# Design review: a minibinder for a putative penicillinase repressor

The target was a putative penicillinase repressor from Actinomycetes.

Target sequence: MPERDAPDDDATVTAASGGRRDRGALEAAVLALFADTAEALTVSEVQARLGGTSAYTTVMTTLARLHRKGALNRQRRGKAFAYTVAAPPQAVEDAIVARRMRELLEGRTDRGEVLTRFVAELDPTDEQLLTRILHQLDHRNQPPDQP

Starting binder sequence: SKIEKVVLKILDFMFEYMDNEELINAVAELIESAIKETDDKKEKEILKFLLRLFYILIGKVDEEDAEEISESTEKALKSIGFDVKKLFNEYAAQ

Backbone model:
């Protein structure tokens, strides 16, 4: 009967730019690092350049996720990978913003209520844009269409 | 050692199929079964590490939890002589 106990997070935030242990902070820091270099970097090199405070496997899985999303390219280096920036700087910035928006919703059980309020606060132009975007995605995610 | 050989084979699989969630999940289920059959404490903790890593790769673990879990797991394994960072650095250099 294992139970997960969330520790009390009343601990004082230590002085770190971008917030400690914030998932969006690590992904954003990695993208910012790659925005400044064309160099191919391994997991260890990324870990070191980010100050070495994140676990090795956390950096590794973050890089793998960014590659899957198309923000990074990778190439074999030995049996593993080295990563490079994949997209123009604006696309990288858009991916960071999109990731932060998704992260604000992750882990919430009241996700529908949050989204409802977000949509209710959109101006009419943005609401129409969102409707069009969702329609386009629905066609790509659905079985073949019916007449 | 025997567990070391198993770990290397699992790493070979992971780096070959990292983006294939179905295959990663299938092997994660096999690791789950192996944990239940393993009595050696050190070997069990190593298998749990691999299981957690595979679950993180396929999104079964919340990313906030994933960072905390990875940090505590790597520290615990290092205290019993299994250095995760060294393992991956040596593996990647081959």
């Amino acid at each position: 009967m294992p139970e997960r106990d969330a520790p009390d997070d009343d601990a004082t935030v230590t002085a770190a730019s971008g917030g400690r242990r914030d998932r969006g902070a690590l992904e954003a820091a990695v993208l910012a690092l790659f925005a400044d270099t064309a160099e191919a970097l391994t997991v260890s090199e990324v870990q070191a350049r980010l100050g070495g405070t994140s676990a090795y496997t956390t950096v590794m899985t973050t890089l793998a996720r960014l590659h899957r999303k198309g923000a990074l390219n990778r190439q074999r280096r030995g049996k593993a990978f080295a990563y490079t920036v994949a997209a123009p700087p604006q696309a990288v910035e858009d991916a960071i913003v999109a990731r932060r928006m998704r992260e604000l919703l992750e882990g919430r059980t009241d996700r529908g209520e949050v989204l409802t309020r977000f949509v209710a606060e959109l101006d009419p132009t943005d609401e129409q844009l969102l409707t069009r975007i969702l329609h386009q995605l629905d066609h790509r995610n659905q079985p073949p269409d019916q007449p | 050692s025997k567990i070391e050989k198993v770990v290397l084979k699992i790493l070979d699989f992971m780096f070959e199929y990292m983006d294939n969630e179905e295959l990663i999940n299938a092997v994660a289920e096999l690791i789950e079964s192996a944990i239940k059959e393993t009595d050696d404490k050190k070997e069990k903790e190593i298998l749990k590490f691999l299981l957690r890593l595979f679950y993180i790769l396929i999104g079964k673990v919340d990313e906030e939890d994933a960072e905390e879990i990875s940090e505590s797991t790597e520290k615990a394994l290092k205290s019993i002589g299994f250095d995760v960072k060294k393992l991956f650095n040596e593996y990647a250099a081959q």

Nothing was measured in the lab, so every structure and outcome below is a computed prediction.

## Trial 1: E64P+K85R

E64P+K85R left the binder's predicted hold on the target far looser than that of the starting design, which remained the running best. In binder helix 4, Glu64 had packed on target Arg23, whereas proline lay against target Asp22. In helix 5, Arg85 kept the lysine's contacts with target Gln47 and Tyr56 and added a hydrogen bond to target Ser44. The binder also shifted, perhaps because proline strained its helix, though neither edit was tested alone.

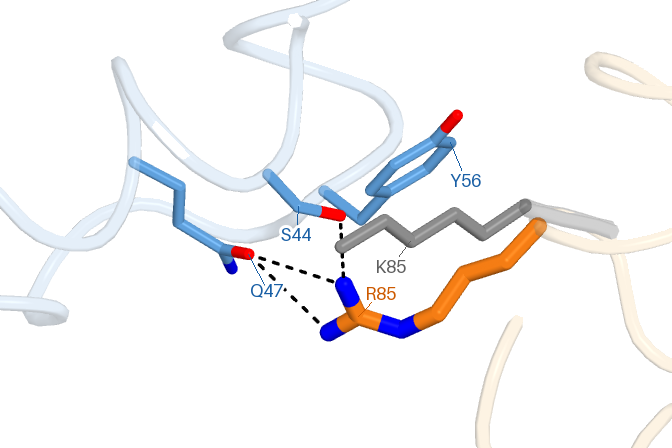
K85R near target Ser44, Gln47 and Tyr56, with the old binder laid onto the new pose, the old side chain gray, the new one orange and target residues blue. Here and below, any dashes link polar atoms that lie close in one sampled model; some don't hold up in repeat predictions, and the text doesn't count them.

## Trial 2: L57K+E64S+E67R+F88P

Predicted affinity for the L57K+E64S+E67R+F88P variant fell sharply, and no reliable placement emerged. Binder Leu57, in helix 3, had rested on target Thr61, and binder Phe88, in helix 5, on target Tyr56 and Met60. Putting charge and a helix-breaking proline at these nonpolar contacts may have undone them. The glutamates that had met target Arg23 and Thr58 were replaced too.

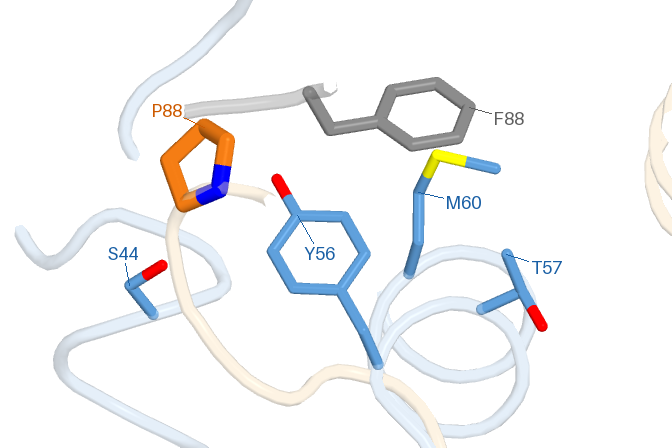
F88P near target Ser44, Tyr56, Thr57 and Met60, with the variant laid onto the earlier design's pose.

## Trial 3: E67H+E68V

With E67H+E68V, the binder was predicted to grip the target far worse. Binder Glu67 had packed on target Thr58, but histidine found no lasting partner, and position 68 had none before or after. The pose moved. Removing negative charge near an arginine-rich target surface may have mattered, but the contacts alone did not explain so large a loss.

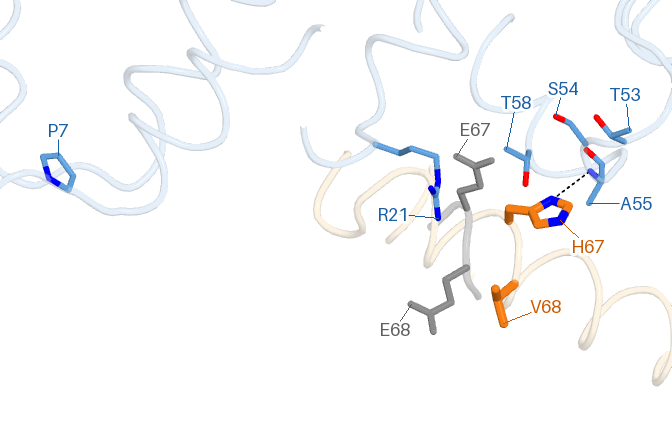
E67H+E68V with nearby target residues, including Arg21, Ala55 and Thr58.

## Trial 4: L57I+A66M+E74R+F88R

In the L57I+A66M+E74R+F88R variant, predicted recognition of the target was far poorer, with no convincing pose. Binder Glu74, in helix 4, had accepted hydrogen bonds from the backbone of target Tyr56 and Thr57, a role arginine's side chain cannot fill. The ring of binder Phe88 also gave way to a charge. These seemed likelier causes than the edits at binder Leu57 or Ala66, which had only grazed target Thr58.

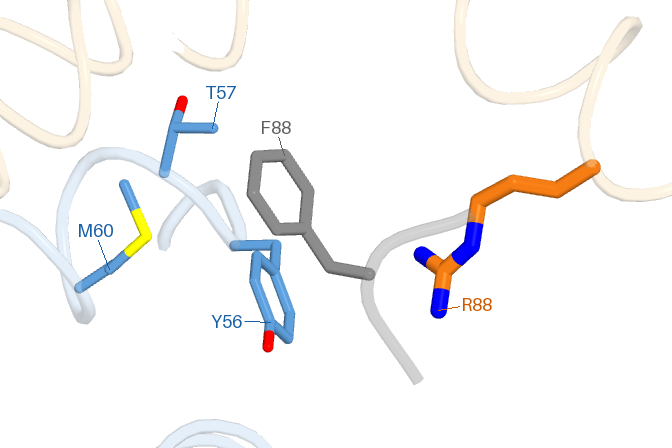
F88R near target Tyr56, Thr57 and Met60, with the variant laid onto the earlier design's pose.

## Trial 5: F15Y+M18F+D19L+S70L

The predicted affinity conferred by F15Y+M18F+D19L+S70L exceeded that of the running best, and all four edits were carried forward. In a binder loop, Phe18 packed on target strand residues Arg74 and Phe81, where methionine had made only glancing contacts. Binder Tyr15, in helix 1, kept the phenylalanine's contact with target Phe81 but lost others, including target Met60. Binder Leu19 gave up the aspartate's salt bridges to target Arg68 and Arg74, while Leu70 traded a hydrogen bond to target Thr57 for packing.

In the shifted pose, binder Leu57 reached target Met60, binder Glu67 paired with target Arg23, and binder Ile56 gained a backbone hydrogen bond to target Arg68. Better aromatic packing and the new seating plausibly outweighed the lost bonds, but no single edit could be credited.

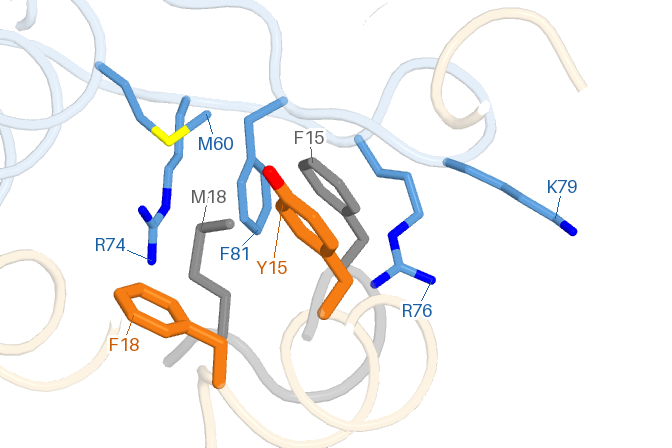
F15Y+M18F near target Met60, Arg74, Arg76, Lys79 and Phe81, with the old binder laid onto the new pose.

## Trial 6: E64Q+K85E

Against the target, the E64Q+K85E variant was predicted to perform better than the running best, and it took over that role. Binder Gln64 stayed on target Arg23 but lost the glutamate's contacts with target Gly19 and Arg20. Binder Glu85, like the lysine, hydrogen-bonded to target Gln47 and packed on Tyr56. Elsewhere, binder Glu71 formed a salt bridge with target Arg20 and binder Asn89 reached target Tyr56, while binder Leu70 eased away from target Thr57. A more negative binder may have suited this basic site, though the edited residues' own contacts did not explain the gain.

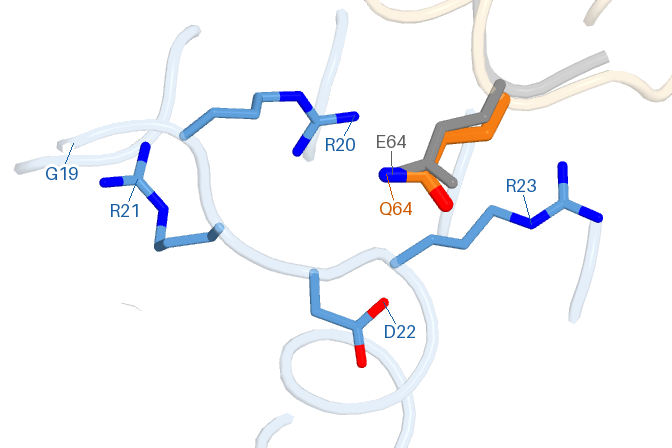
E64Q beside target Gly19, Arg20, Arg21, Asp22 and Arg23.

## Trial 7: L57V+Q64W+E71L+E85M

L57V+Q64W+E71L+E85M left the modelled hold on the target far looser than that of the running best, and the binder had no dependable pose. Valine shortened the side chain that had covered target Met60 and Thr61. The other edits put hydrophobic residues where polar ones had met target Arg23, Arg20 and Gln47. Both lost reach and lost polar pairing could have contributed.

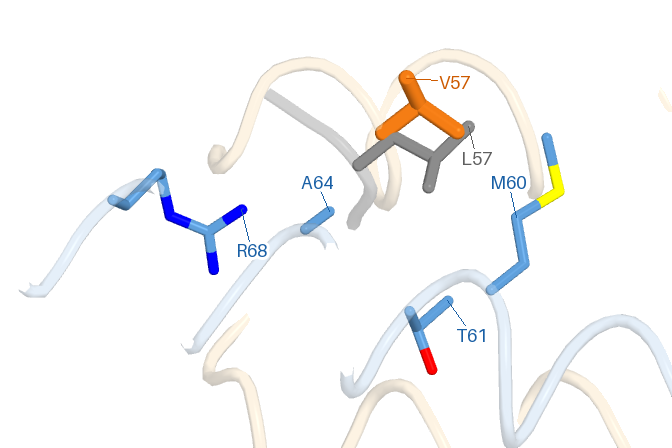
L57V near target Met60, Thr61, Ala64 and Arg68, with the variant laid onto the earlier design's pose.

## Trial 8: I56Y+E85D

Predicted affinity for the I56Y+E85D variant dropped steeply. Binder Tyr56 kept the isoleucine's contacts with target Thr61 and Arg68 and added a hydrogen bond to the latter. Binder Asp85 likewise kept its partners and added a bond to the backbone of target Tyr56. However, the pose shifted, pulling binder Leu53 off target Thr57 and binder Leu57 off target Thr61 and Arg68. The new bonds apparently did not repay the disturbance to helix 3.

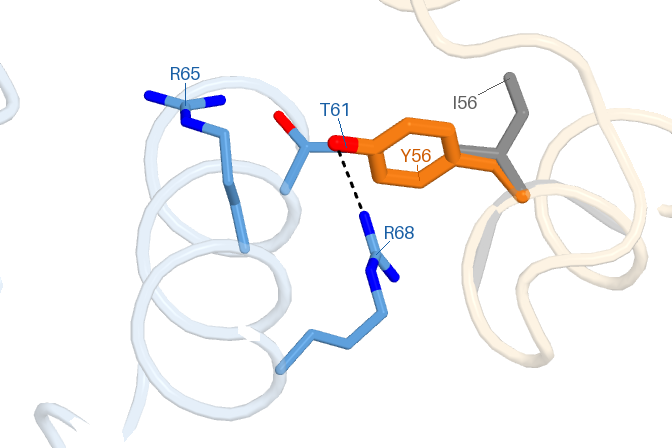
I56Y near target Thr61, Arg65 and Arg68, with the old binder laid onto the new pose.

## Trial 9: L19K+E67A

With L19K+E67A, the binder was predicted to grip the target about as well as the running best, which was retained. Binder Leu19 had only brushed target Arg74, and lysine made no lasting contact. Binder Ala67 gave up salt bridges to target Arg23 and Arg65, and the link from binder Glu71 to target Arg20 also vanished. Those bridges seemed dispensable here, perhaps offset by new packing of binder Leu70 and Glu74 on target Thr57 and Tyr56, respectively.

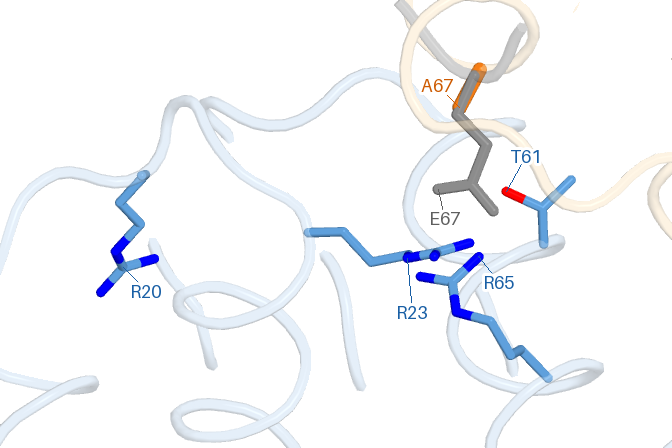
E67A near target Arg20, Arg23, Thr61 and Arg65.

## Trial 10: I56N+Q94W

In the I56N+Q94W variant, computed recognition of the target was much poorer, and no trustworthy complex formed. Binder Ile56 had packed on target Thr61, and the terminal Gln94 had hydrogen-bonded to target Lys79. Polar asparagine may have spoiled the helix 3 packing, while tryptophan lacked glutamine's hydrogen-bond-accepting side chain. Their effects could not be separated.

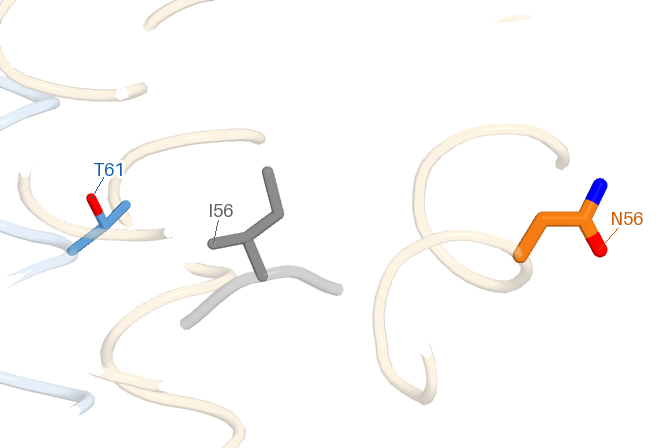
I56N near target Thr61, with the variant laid onto the earlier design's pose.

## Trial 11: D12N+L57F

The predicted affinity conferred by D12N+L57F roughly equalled that of the running best, so the edits were not kept. Binder Asn12, in helix 1, lost the aspartate's salt bridge to target Lys79. Binder Phe57 retained contact with target Met60 and Arg68 but exchanged target Thr61 for Ala64 and Phe81, suggesting room for a larger nonpolar residue. Binder Phe18 lost its packing on target Arg74, and binder Glu71 its bridge to target Arg20.

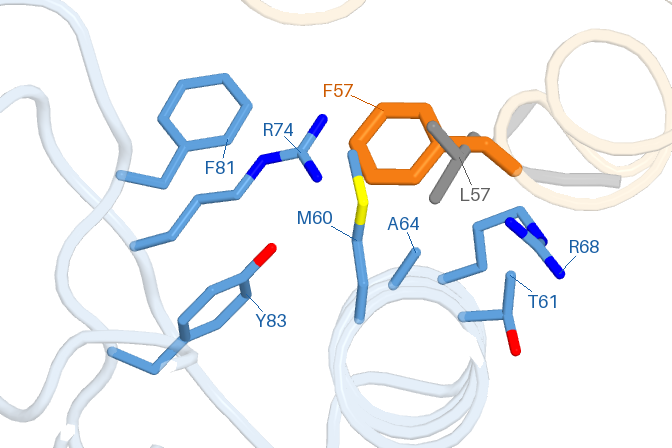
L57F among target residues including Met60, Thr61, Ala64, Arg68 and Phe81.

## Trial 12: E68L+L70Q

Against the target, the E68L+L70Q variant was predicted to perform far worse than the running best. Binder Glu68 had packed on target Arg20, but leucine did not, and binder Glu71 lost that partner too. Position 70 only skimmed target Thr57 with either side chain. These modest changes explained little, since the Glu71 bridge had disappeared harmlessly in trials 9 and 11. As in trial 3, losing the charge at binder position 68 was a possible factor.

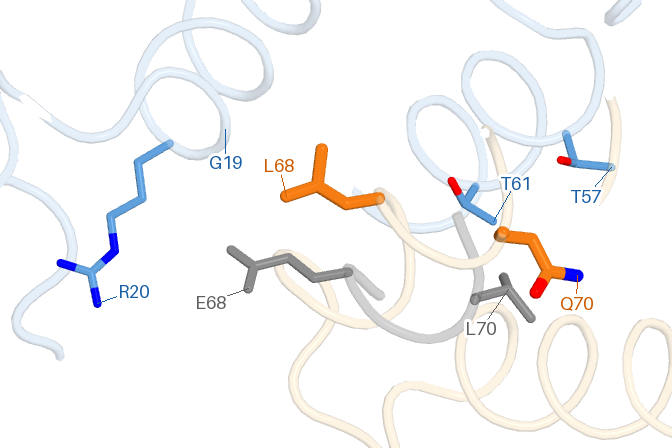
E68L+L70Q near target Gly19, Arg20, Thr57 and Thr61.

## Trial 13: L57R+F88V

L57R+F88V left the predicted hold on the target far looser than that of the running best, without a credible pose. Binder Leu57 and Phe88 had both packed on target Met60. Arginine brought positive charge to that patch, near target Arg68, and valine was probably too small to span target Tyr56 and Met60.

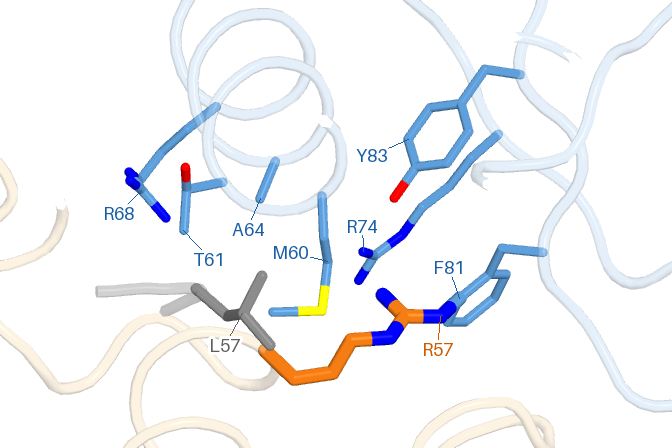
L57R among target residues including Met60, Thr61, Ala64, Arg68 and Arg74.

## Trial 14: E16K+Y91S

Predicted affinity for the E16K+Y91S variant went down a long way. Binder Glu16, in helix 1, had formed a salt bridge with target Arg76, whereas the like-charged lysine hardly reached it. In helix 5, Ser91 lost most of the tyrosine's packing on target Lys79, although binder Tyr15 picked up that partner. Contacts with target Arg20 and Gln47 also disappeared, suggesting that the disruption spread beyond the edited sites.

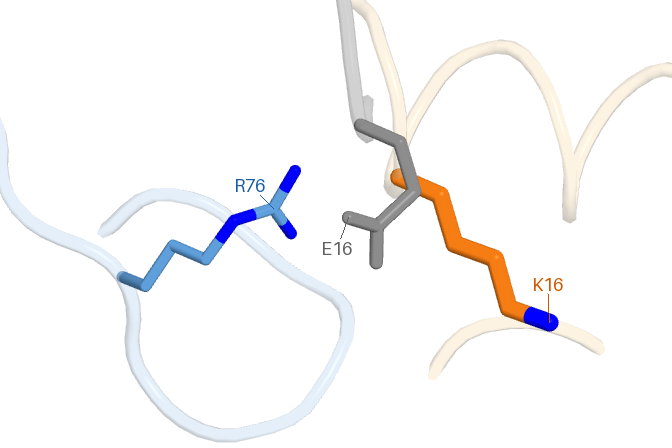
E16K beside target Arg76.

## Trial 15: E71D+V84A

With E71D+V84A, the binder was predicted to grip the target worse. The shorter Asp71 hydrogen-bonded to target Thr58 instead of reaching target Arg20 and Ala55, and binder Ala84 lost the valine's faint contact with target Thr57. Perhaps more importantly, binder Glu74 lost its bonds to the backbone of target Tyr56 and Thr57, and binder Phe88 left target Met60 and gained contact with Thr57.

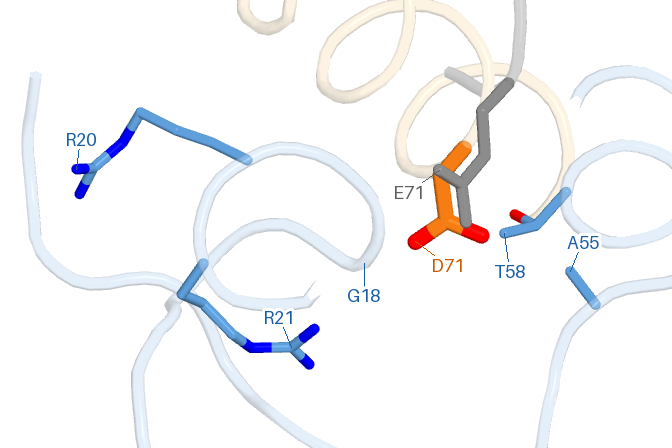
E71D near target Gly18, Arg20, Arg21, Ala55 and Thr58.

## Trial 16: E74G+E85R

In the E74G+E85R variant, predicted recognition of the target was far poorer, and the binder could not be placed reliably. Glycine removed the carboxylate that had bonded to target Tyr56 and Thr57, and may have weakened binder helix 4. Arginine reversed the charge facing target Gln47. As in trial 4, losing binder Glu74 was a plausible but unisolated cause.

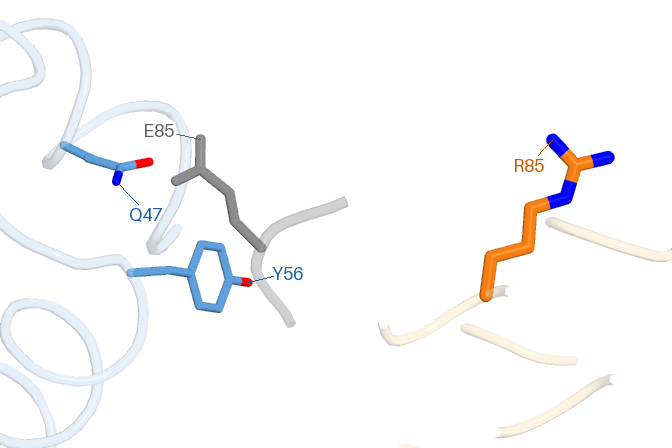
E85R near target Gln47 and Tyr56, with the variant laid onto the earlier design's pose.

## The overall best design

The best design came from trial 6 and carried F15Y+M18F+D19L+E64Q+S70L+K85E. It was predicted to bind far better than the starting design, and its modelled interface was well defined.

Final binder sequence: SKIEKVVLKILDFMYEYFLNEELINAVAELIESAIKETDDKKEKEILKFLLRLFYILIGKVDEQDAEEILESTEKALKSIGFDVEKLFNEYAAQ

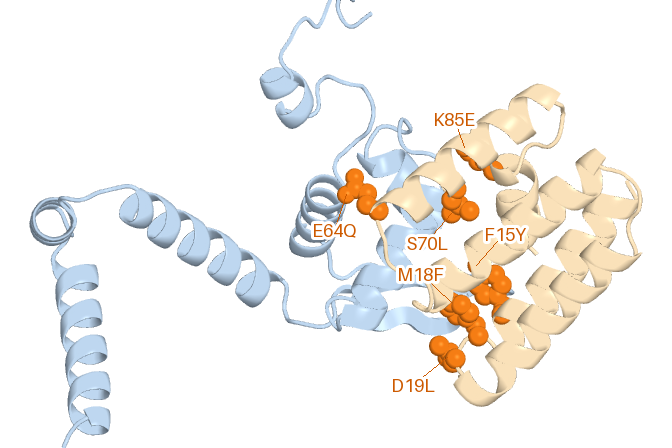
The whole final complex, with the target pale blue, the binder pale orange and side chains that differ from the start as orange spheres.

## What this target wants from a binder

Because every trial combined edits, preferences at single positions remained inferences. The predictions favored nonpolar cover for the target helix bearing Tyr56, Thr57, Met60 and Thr61, supplied by binder Leu53, Ile56, Leu57 and Phe88. Phenylalanine was tolerated at binder position 57. They also favored glutamate at binder position 74, bonding to the backbone at the start of that helix, and aromatic residues at positions 15 and 18 against target Phe81.

Around this core, the favored design placed binder Glu16 against target Arg76, Glu68 by target Arg20, Glu85 against target Gln47 and Tyr91 on target Lys79. Salt bridges from binder positions 12, 19, 67 and 71 appeared more negotiable.

The predictions argued against charged or branched replacements at binder position 57, replacing Ile56, Glu74 or Phe88, hydrophobic residues at position 68, and proline in the interface helices. Extra hydrogen bonds offered no predicted benefit when the core packing was displaced.